Side-chain swaps in a nanobody against a C40 family peptidase

The target is a C40 family peptidase from Fictibacillus phosphorivorans: MFRTNVVDKSLPRTTAAQYEGGTAVVKGKEKMGDLVFFKINGKSISFVGIYLGNEEFAATSKGVRIQSLNTKYWKDRYAGARRYLPQM

The starting nanobody, numbered sequentially along its chain, is: QVQLVESGGGLVQAGGSLRLSCAASGFISKDDFDHWYRQAPGKEREWVAAIIDADFEIHYADSVKGRFTISRDNAKNTVYLQMNSLKPEDTAVYYCNVIDSVNSDSDGEYWGQGTQVTVSA

Structure prediction before any mutation:
């Protein structure tokens, strides 16, 4: 069972808030675990995934789907990346 | 070749409802990225809604949230836009747009010819 005490880790609850936090990551310097953000409408931040390396990210809405930053769709909508986890 | 045909437009009084359909023929992936756009006379085309990767993510323009619902019937290769509580400012030609989810293909974007929606005051 999911416990509220366990989920009070530092990630903000909304995609917009997540885009404002953590440490900014320069495009091309993403590492596994970074959050990658997109503008579905081309104008406002509306989607977030978790970078997996090799230009791929996990999209986590109704489950987990692997997507590529290199597809036209995601490349055109990429808005930035944020790092919340310590680097090793 | 892929063809997209929108239907379901028409004349409706404010407060009314319409359901638009976008039927795809030909070769199309269920994992495509589907959008509705609209364009009023003399105005720029405006994004309305998206259903991404077989309904994995659904997004709406602020002006239509709570009133419009996008959905997809994969068996029929058809995307729907249910439009409720219609307002005169919703009057436009509505366009279906499908973008192929497979890599880097500039030829993977398809548009329908549009269907007219007119909302009278």
């Amino acid at each position: 069972m999911f416990r509220t005490n366990v989920v009070d880790k530092s990630l903000p609850r909304t995609t917009a808030a997540q885009y404002e936090g953590g440490t900014a990551v320069v495009k091309g310097k993403e590492k596994m675990g970074d959050l990658v953000f997109f503008k579905i409408n081309g104008k406002s931040i509306s989607f977030v995934g978790i970078y997996l390396g090799n230009e791929e990210f996990a999209a986590t809405s109704k489950g987990v789907r692997i997507q590529s930053l290199n597809t036209k769709y995601w490349k055109d909508r990429y808005a930035g990346a944020r790092r919340y986890l310590p680097q090793m | 070749q892929v063809q997209l045909v929108e239907s379901g437009g028409g004349l409706v009084q404010a407060g009314g409802s319409l359901r638009l359909s976008c039927a795809a023929s030909g070769f199309i992936s269920k994992d495509d990225f589907d959008h509705w756009y609209r364009q009023a006379p003399g105005k720029e085309r405006e994004w309305v809604a998206a259903i991404i990767d077989a309904d994995f993510e659904i997004h709406y323009a602020d002006s239509v949230k709570g009133r419009f619902t996008i959905s997809r019937d994969n068996a029929k290769n058809t995307v729907y836009l249910q439009m409720n509580s219609l307002k005169p400012e919703d009057t436009a030609v509505y366009y279906c747009n499908v973008i192929d989810s497979v890599n880097s293909d500039s030829d993977g974007e398809y548009w329908g010819q549009g269907t007219q929606v007119t909302v009278s005051a």

Nothing here is measured in a lab: the structures are predicted, and each effect is judged by how the model scores the interface.

The first mutant is H35M/H59W. In the binder, H35 of CDR1 packs against and hydrogen-bonds to target Y73, while H59 of CDR2 rests on target I40. The pair is predicted to be damaging, so the starting design remains the incumbent. The mutant has no reliable pose, leaving the cause unclear.

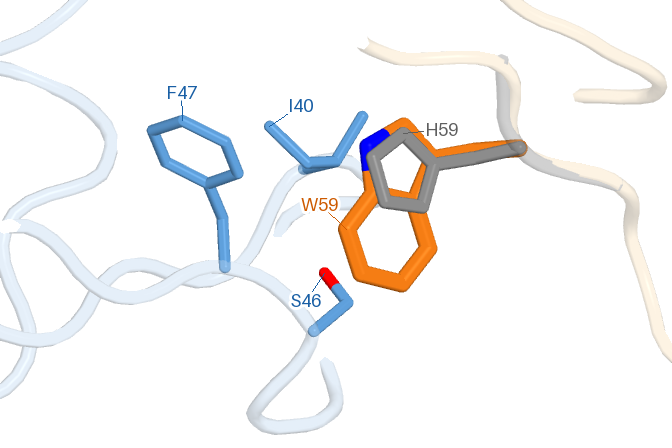
H59W overlaid on the incumbent's pose near target I40, S46 and F47, with the old side chain gray, the new one orange and target residues blue. Only one of the repeated predictions is pictured each time, with dashes for its possible hydrogen bonds; some don't hold up in repeat predictions, and the text doesn't count them.

F33L/D55G alters binder F33, which lies against target Y73 and W74, and D55, whose backbone hydrogen-bonds to target K62. The swaps are predicted to be tolerated, but bring no gain and are dropped. L33 reaches only target Y73, G55 has no steady partner, and binder D53 loses its salt bridge to target R65. The contacts do not explain why these losses cost so little.

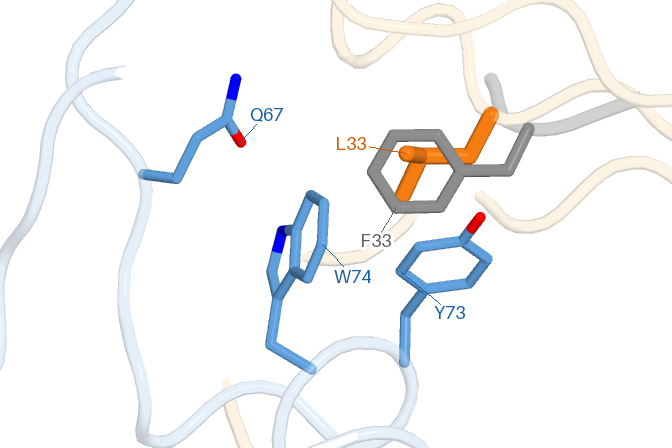
F33L beside target Q67, Y73 and W74.

Next comes F33P/I99V/S104G/E109D. Besides the F33 ring, it changes CDR3, where I99 packs against target Y73, S104 hydrogen-bonds to the backbone of target N70, and E109 grazes target K72. The predicted effect is neutral, and the incumbent stays. The mutant's placement is uncertain, so this is weak evidence that those contacts are dispensable.

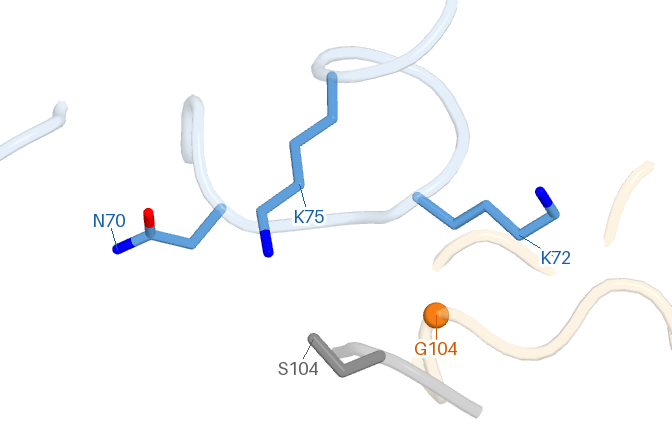
S104G beside target N70, K72 and K75.

A50K/D55R puts positive charges into CDR2, where A50 brushes target I40 and D55 bonds to target K62. This mutant underperforms in silico and is discarded. No dependable pose emerges, though lysine may be crowded near target I40, or arginine repelled by target K62 and R65.

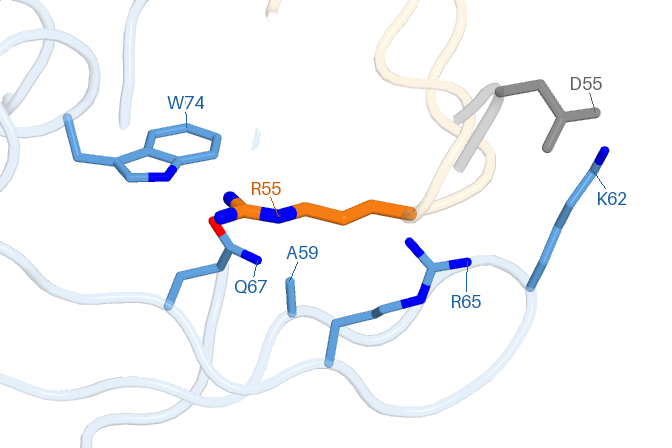
D55R overlaid on the incumbent's pose, with target A59, K62, R65, Q67 and W74.

In F33L/S101H, leucine again replaces the ring against target Y73 and W74, and histidine replaces a serine that skims target T71. The predicted effect is negative, and the pose is unresolved. Since F33L is tolerated alongside D55G, suspicion falls on S101H, although it is not tested alone.

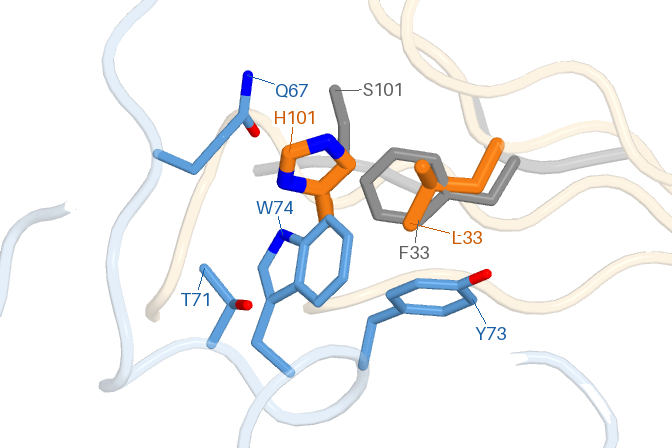
F33L/S101H with target Q67, T71, Y73 and W74.

F33T/S101L revisits the same two positions, facing target Y73, W74 and T71. It is level with the incumbent by the score and is not kept. T33 and L101 both pack against target Y73, binder D55 gains a salt bridge to target R65, and binder F56 reaches target Q67 and W74. These additions may offset the missing ring.

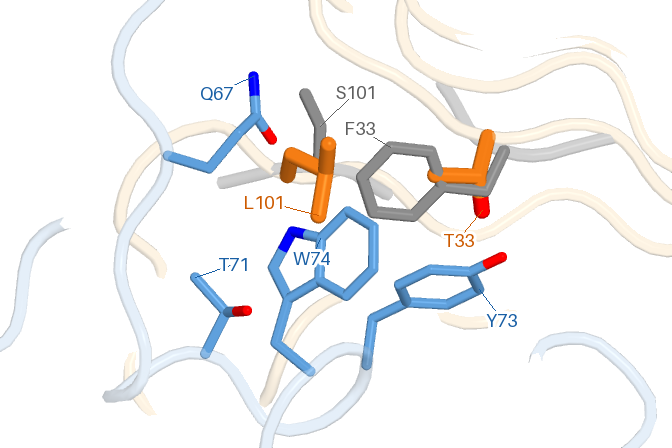
F33T/S101L with target Q67, T71, Y73 and W74.

F33M/I99L exchanges two binder residues that touch target Y73 for other hydrophobic ones. The pair is predicted to destabilize the complex and is rejected. Side-chain shape may matter around this tyrosine, but there is no trustworthy pose to confirm it.

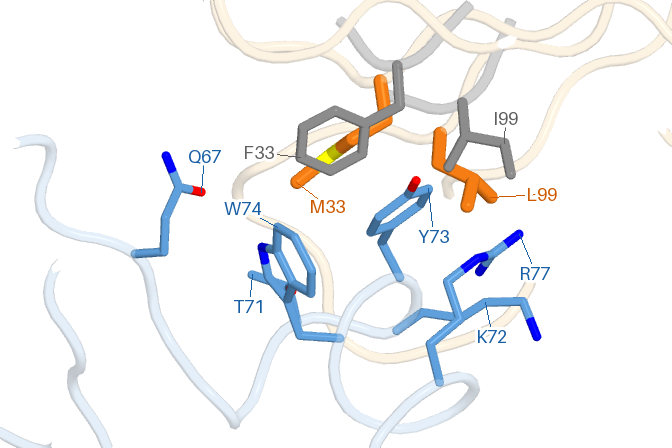
F33M/I99L with target Q67, T71, K72, Y73, W74 and R77.

F33Y/E57I adds a hydroxyl to the ring against target Y73 and W74, and replaces CDR2's E57, which lies on target F47 and hydrogen-bonds to target S61. The mutant is far superior by the score and becomes the incumbent. Y33 keeps both aromatic neighbours and adds a hydrogen bond to target Q67. I57 packs against target F47 and W74, and binder F56 gains target V64. Isoleucine plausibly suits this aromatic patch better than a carboxylate, which is costly to shield from water, but the credit cannot be divided between the swaps.

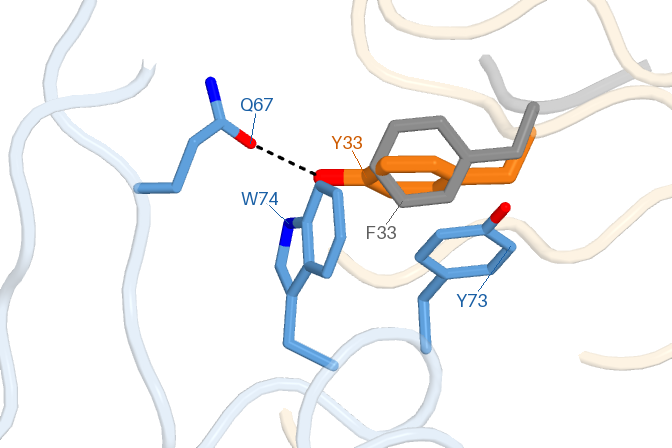
F33Y beside target Q67, Y73 and W74.

Y33F/H35N removes the hydroxyl bonded to target Q67 and the histidine ring bonded to target Y73. The result is inferior by the score, so neither swap is kept. F33 packs against target T71, Y73 and W74 without the hydrogen bond, while N35 only grazes target Y73 and R77. Either loss could contribute.

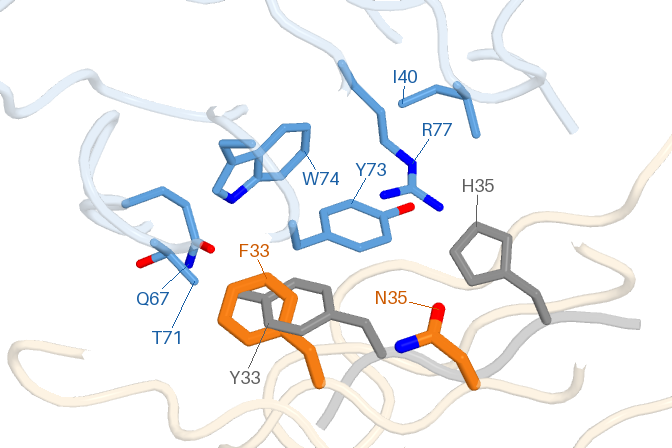
Y33F/H35N with target I40, Q67, T71, Y73, W74 and R77.

F56Y/H59Y places two tyrosines in CDR2. Binder F56 nestles along the target stretch from A59 to R65, with a backbone hydrogen bond to S61 there, and binder H59 touches target I40. The swaps are predicted to be damaging. Y56 packs only against target R65, though it bonds backbone to backbone with target K62, and Y59 shifts to target F47. Binder Y33 also loses target W74. The site around position 56 may lack room for a hydroxyl, but H59Y could also drive the rearrangement.

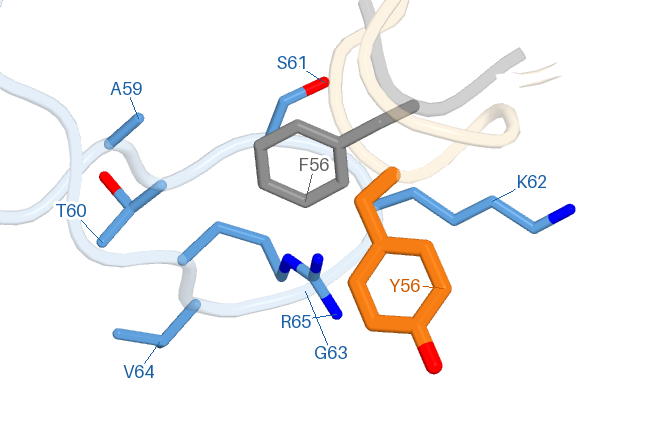
F56Y beside target residues A59 through R65.

Y33F/F56G/I57L/E109D changes the binder's Y33, bonded to target Q67; F56, along target A59 to R65; I57, on target F47 and W74; and E109, near target K72. The predicted effect is strongly negative, with no reliable pose. Deleting the F56 side chain is the most drastic of these swaps and thus the likeliest cause.

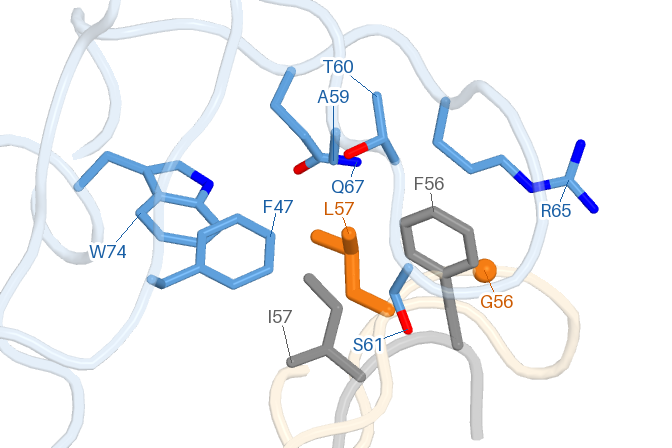
F56G/I57L with target F47, A59, T60, S61, R65, Q67 and W74.

F56Q/I99K makes two hydrophobic positions polar: F56, against the target loop around S61, and I99, which in this incumbent touches target K72 and Y73. The mutant underperforms badly in silico and cannot be placed with confidence. Glutamine probably cannot replace the ring's broad packing, and lysine may be repelled by target K72.

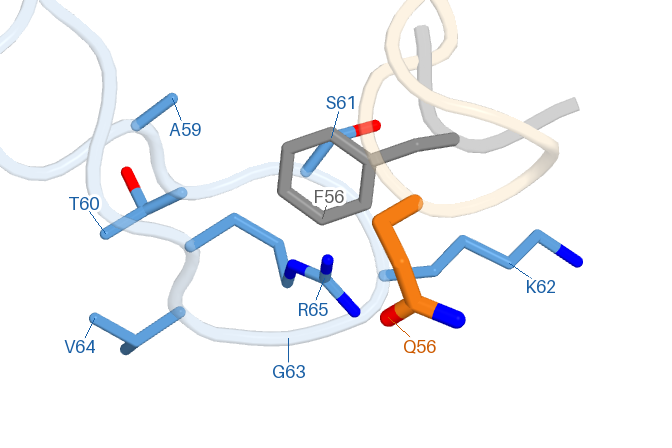
F56Q beside target residues A59 through R65.

Y33F/D55S/F56S/S101R removes the hydroxyl facing target Q67, the D55 carboxylate now paired with target K62, the F56 ring on that same loop, and the serine beside target T71. It is predicted to destabilize the complex greatly. S55 has no steady contact and S56 merely brushes target R65. R101 hydrogen-bonds to target Q67 and binder D31 pairs with target R65, but these polar contacts apparently cannot make up for the lost hold on the loop.

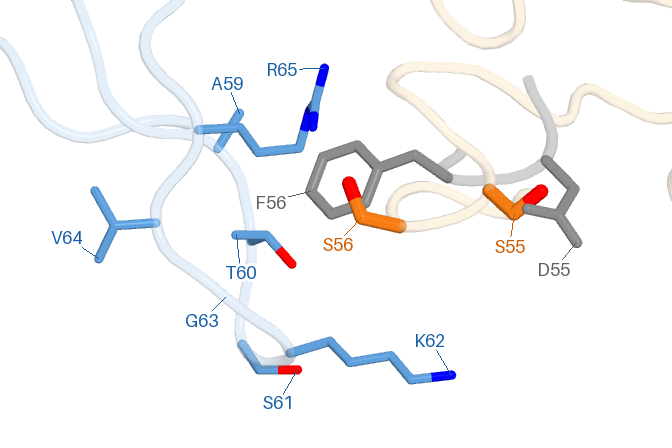
F56S/D55S beside target residues A59 through R65.

In K30D/F56G/S101P/S104R, binder K30 and S104 have no steady partners in the incumbent, S101 skims target T71, and F56 lies along target A59 to R65. The mutant is far inferior by the score, and its pose is uncertain. Every mutant that removes the aromatic ring at 56 shows a large drop, which suggests an anchoring role, even though other swaps always accompany it.

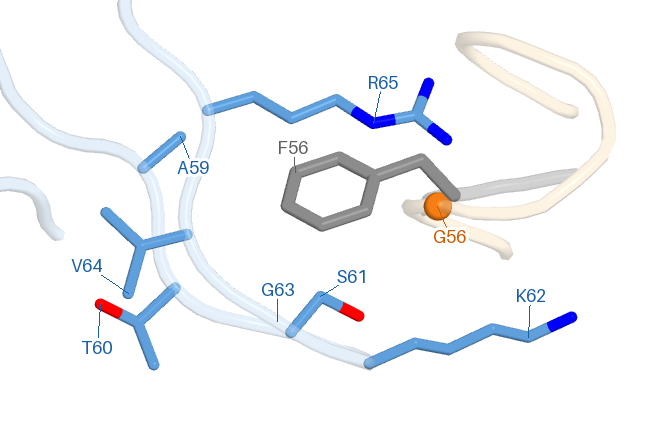
F56G overlaid on the incumbent's pose, with target residues A59 through R65.

D53P/S104R, still built on the F33Y/E57I incumbent, changes the unengaged S104 and CDR2's D53. That aspartate holds target R65 through packing, a salt bridge and a backbone hydrogen bond, and also bonds to target Q67. The predicted effect is negative. P53 scarcely reaches target R65, R104 makes glancing contacts around target T71, and binder N103 gains a backbone bond to target K72. Proline has neither a charge nor a backbone NH, so losing the polar network is a reasonable explanation.

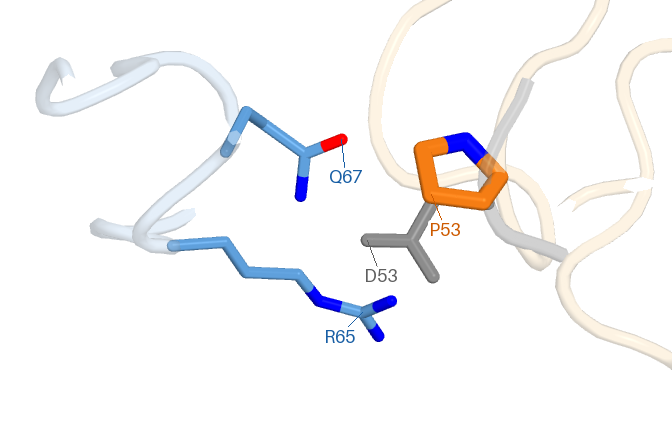
D53P beside target R65 and Q67.

D53E/A54S/S101E/G108P lengthens the acid facing target R65 and Q67, replaces the serine near target T71, and alters A54 and G108, which lack steady contacts. The combination is predicted to be advantageous, and all four swaps pass into the new incumbent. E53 preserves the salt bridge and the bond to target Q67, while S54 stays unengaged. E101 packs against target T71 and K72 and hydrogen-bonds to the target backbone at K72 and Y73. P108 also rests on target K72. A fuller CDR3 contact, perhaps stiffened by proline, seems to outweigh losses such as binder Y33's packing against target W74, though no swap is isolated.

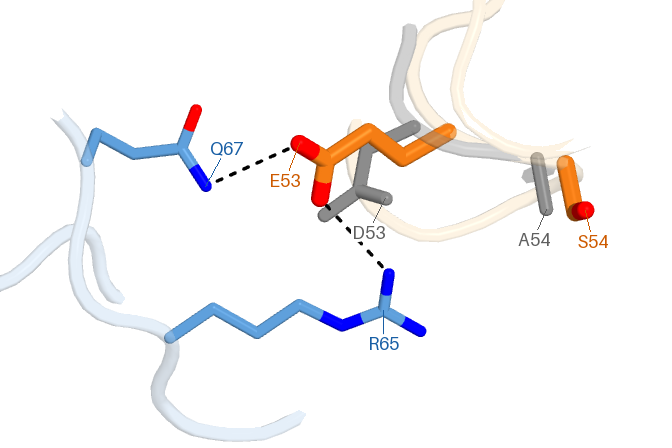
D53E/A54S beside target R65 and Q67.

H35F/I52V/E53A/I57D involves binder H35, on target I40 and Y73; I52, also on target Y73; E53, bonded to target R65 and Q67; and I57, on target F47 and W74. The set is predicted to be severely damaging and is discarded. Without a credible pose, only chemistry offers a guide: alanine cannot form the salt bridge, and aspartate returns a negative charge to the aromatic patch.

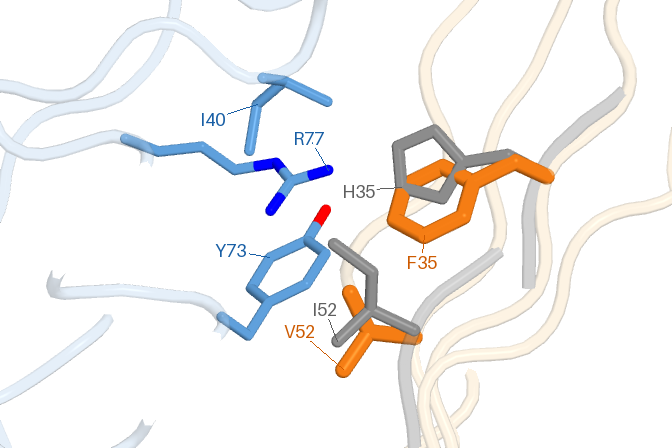
H35F/I52V overlaid on the incumbent's pose, with target I40, Y73 and R77.

H35T/V102E replaces the histidine that touches target I40 and bonds to target Y73, along with a CDR3 valine that has no steady partner. The mutant outperforms the incumbent in silico and takes its place. T35 only grazes target Y73 and E102 makes no lasting contact, so their own contacts do not explain the gain. Elsewhere, binder I52 gains target W74, and binder I99 and E109 pack against target K72. The smaller threonine may let its neighbours settle closer, but the mutant carrying the small N35 underperforms, and V102E could equally be responsible.

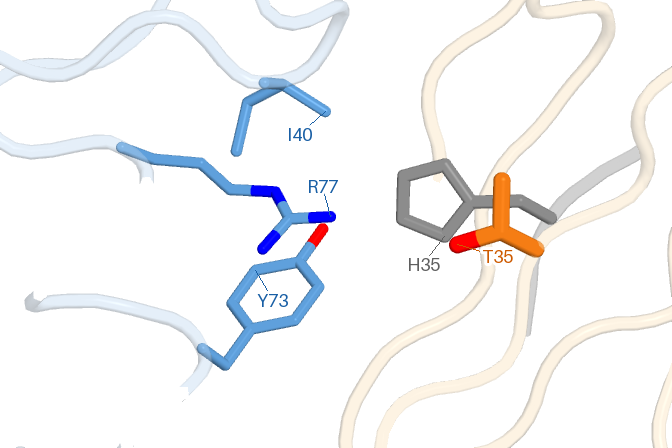
H35T beside target I40, Y73 and R77.

The best design overall carries F33Y/H35T/D53E/A54S/E57I/S101E/V102E/G108P. It is far superior to the start by the score, and its interface is predicted with confidence. Its sequence is: QVQLVESGGGLVQAGGSLRLSCAASGFISKDDYDTWYRQAPGKEREWVAAIIESDFIIHYADSVKGRFTISRDNAKNTVYLQMNSLKPEDTAVYYCNVIDEENSDSDPEYWGQGTQVTVSA

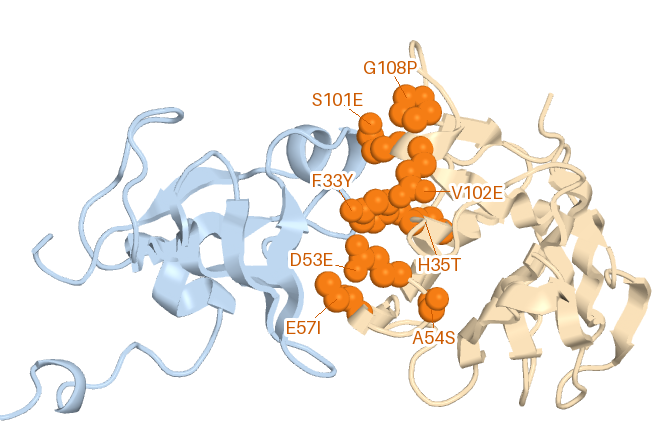
The final complex, with the target pale blue, the binder pale orange and side chains that differ from the start as orange spheres.

Against this target, the predictions favor hydrophobic cover for its aromatic residues F47, Y73 and W74. The binder supplies this with isoleucines at 52, 57 and 99 and a tyrosine at 33, whose hydroxyl also reaches target Q67. Binder W47 and H59 cover target I40. The most consistent preference is for phenylalanine at binder position 56, along the target stretch from A59 to R65.

Around this core, the predictions favor acids facing the target's basic residues: binder E53 pairs with target R65, binder D55 with target K62, and binder E109 with target K72. In CDR3, glutamate at 101 bonds to the backbone of that same lysine, and proline at 108 packs against it. Position 35 can do without its histidine.

The swaps to avoid, all inferred from combined mutants, are a small or polar residue at 56, an acid at 57, loss of the acid at 53, and positive charges at 55 or 99, where they would face the target's own.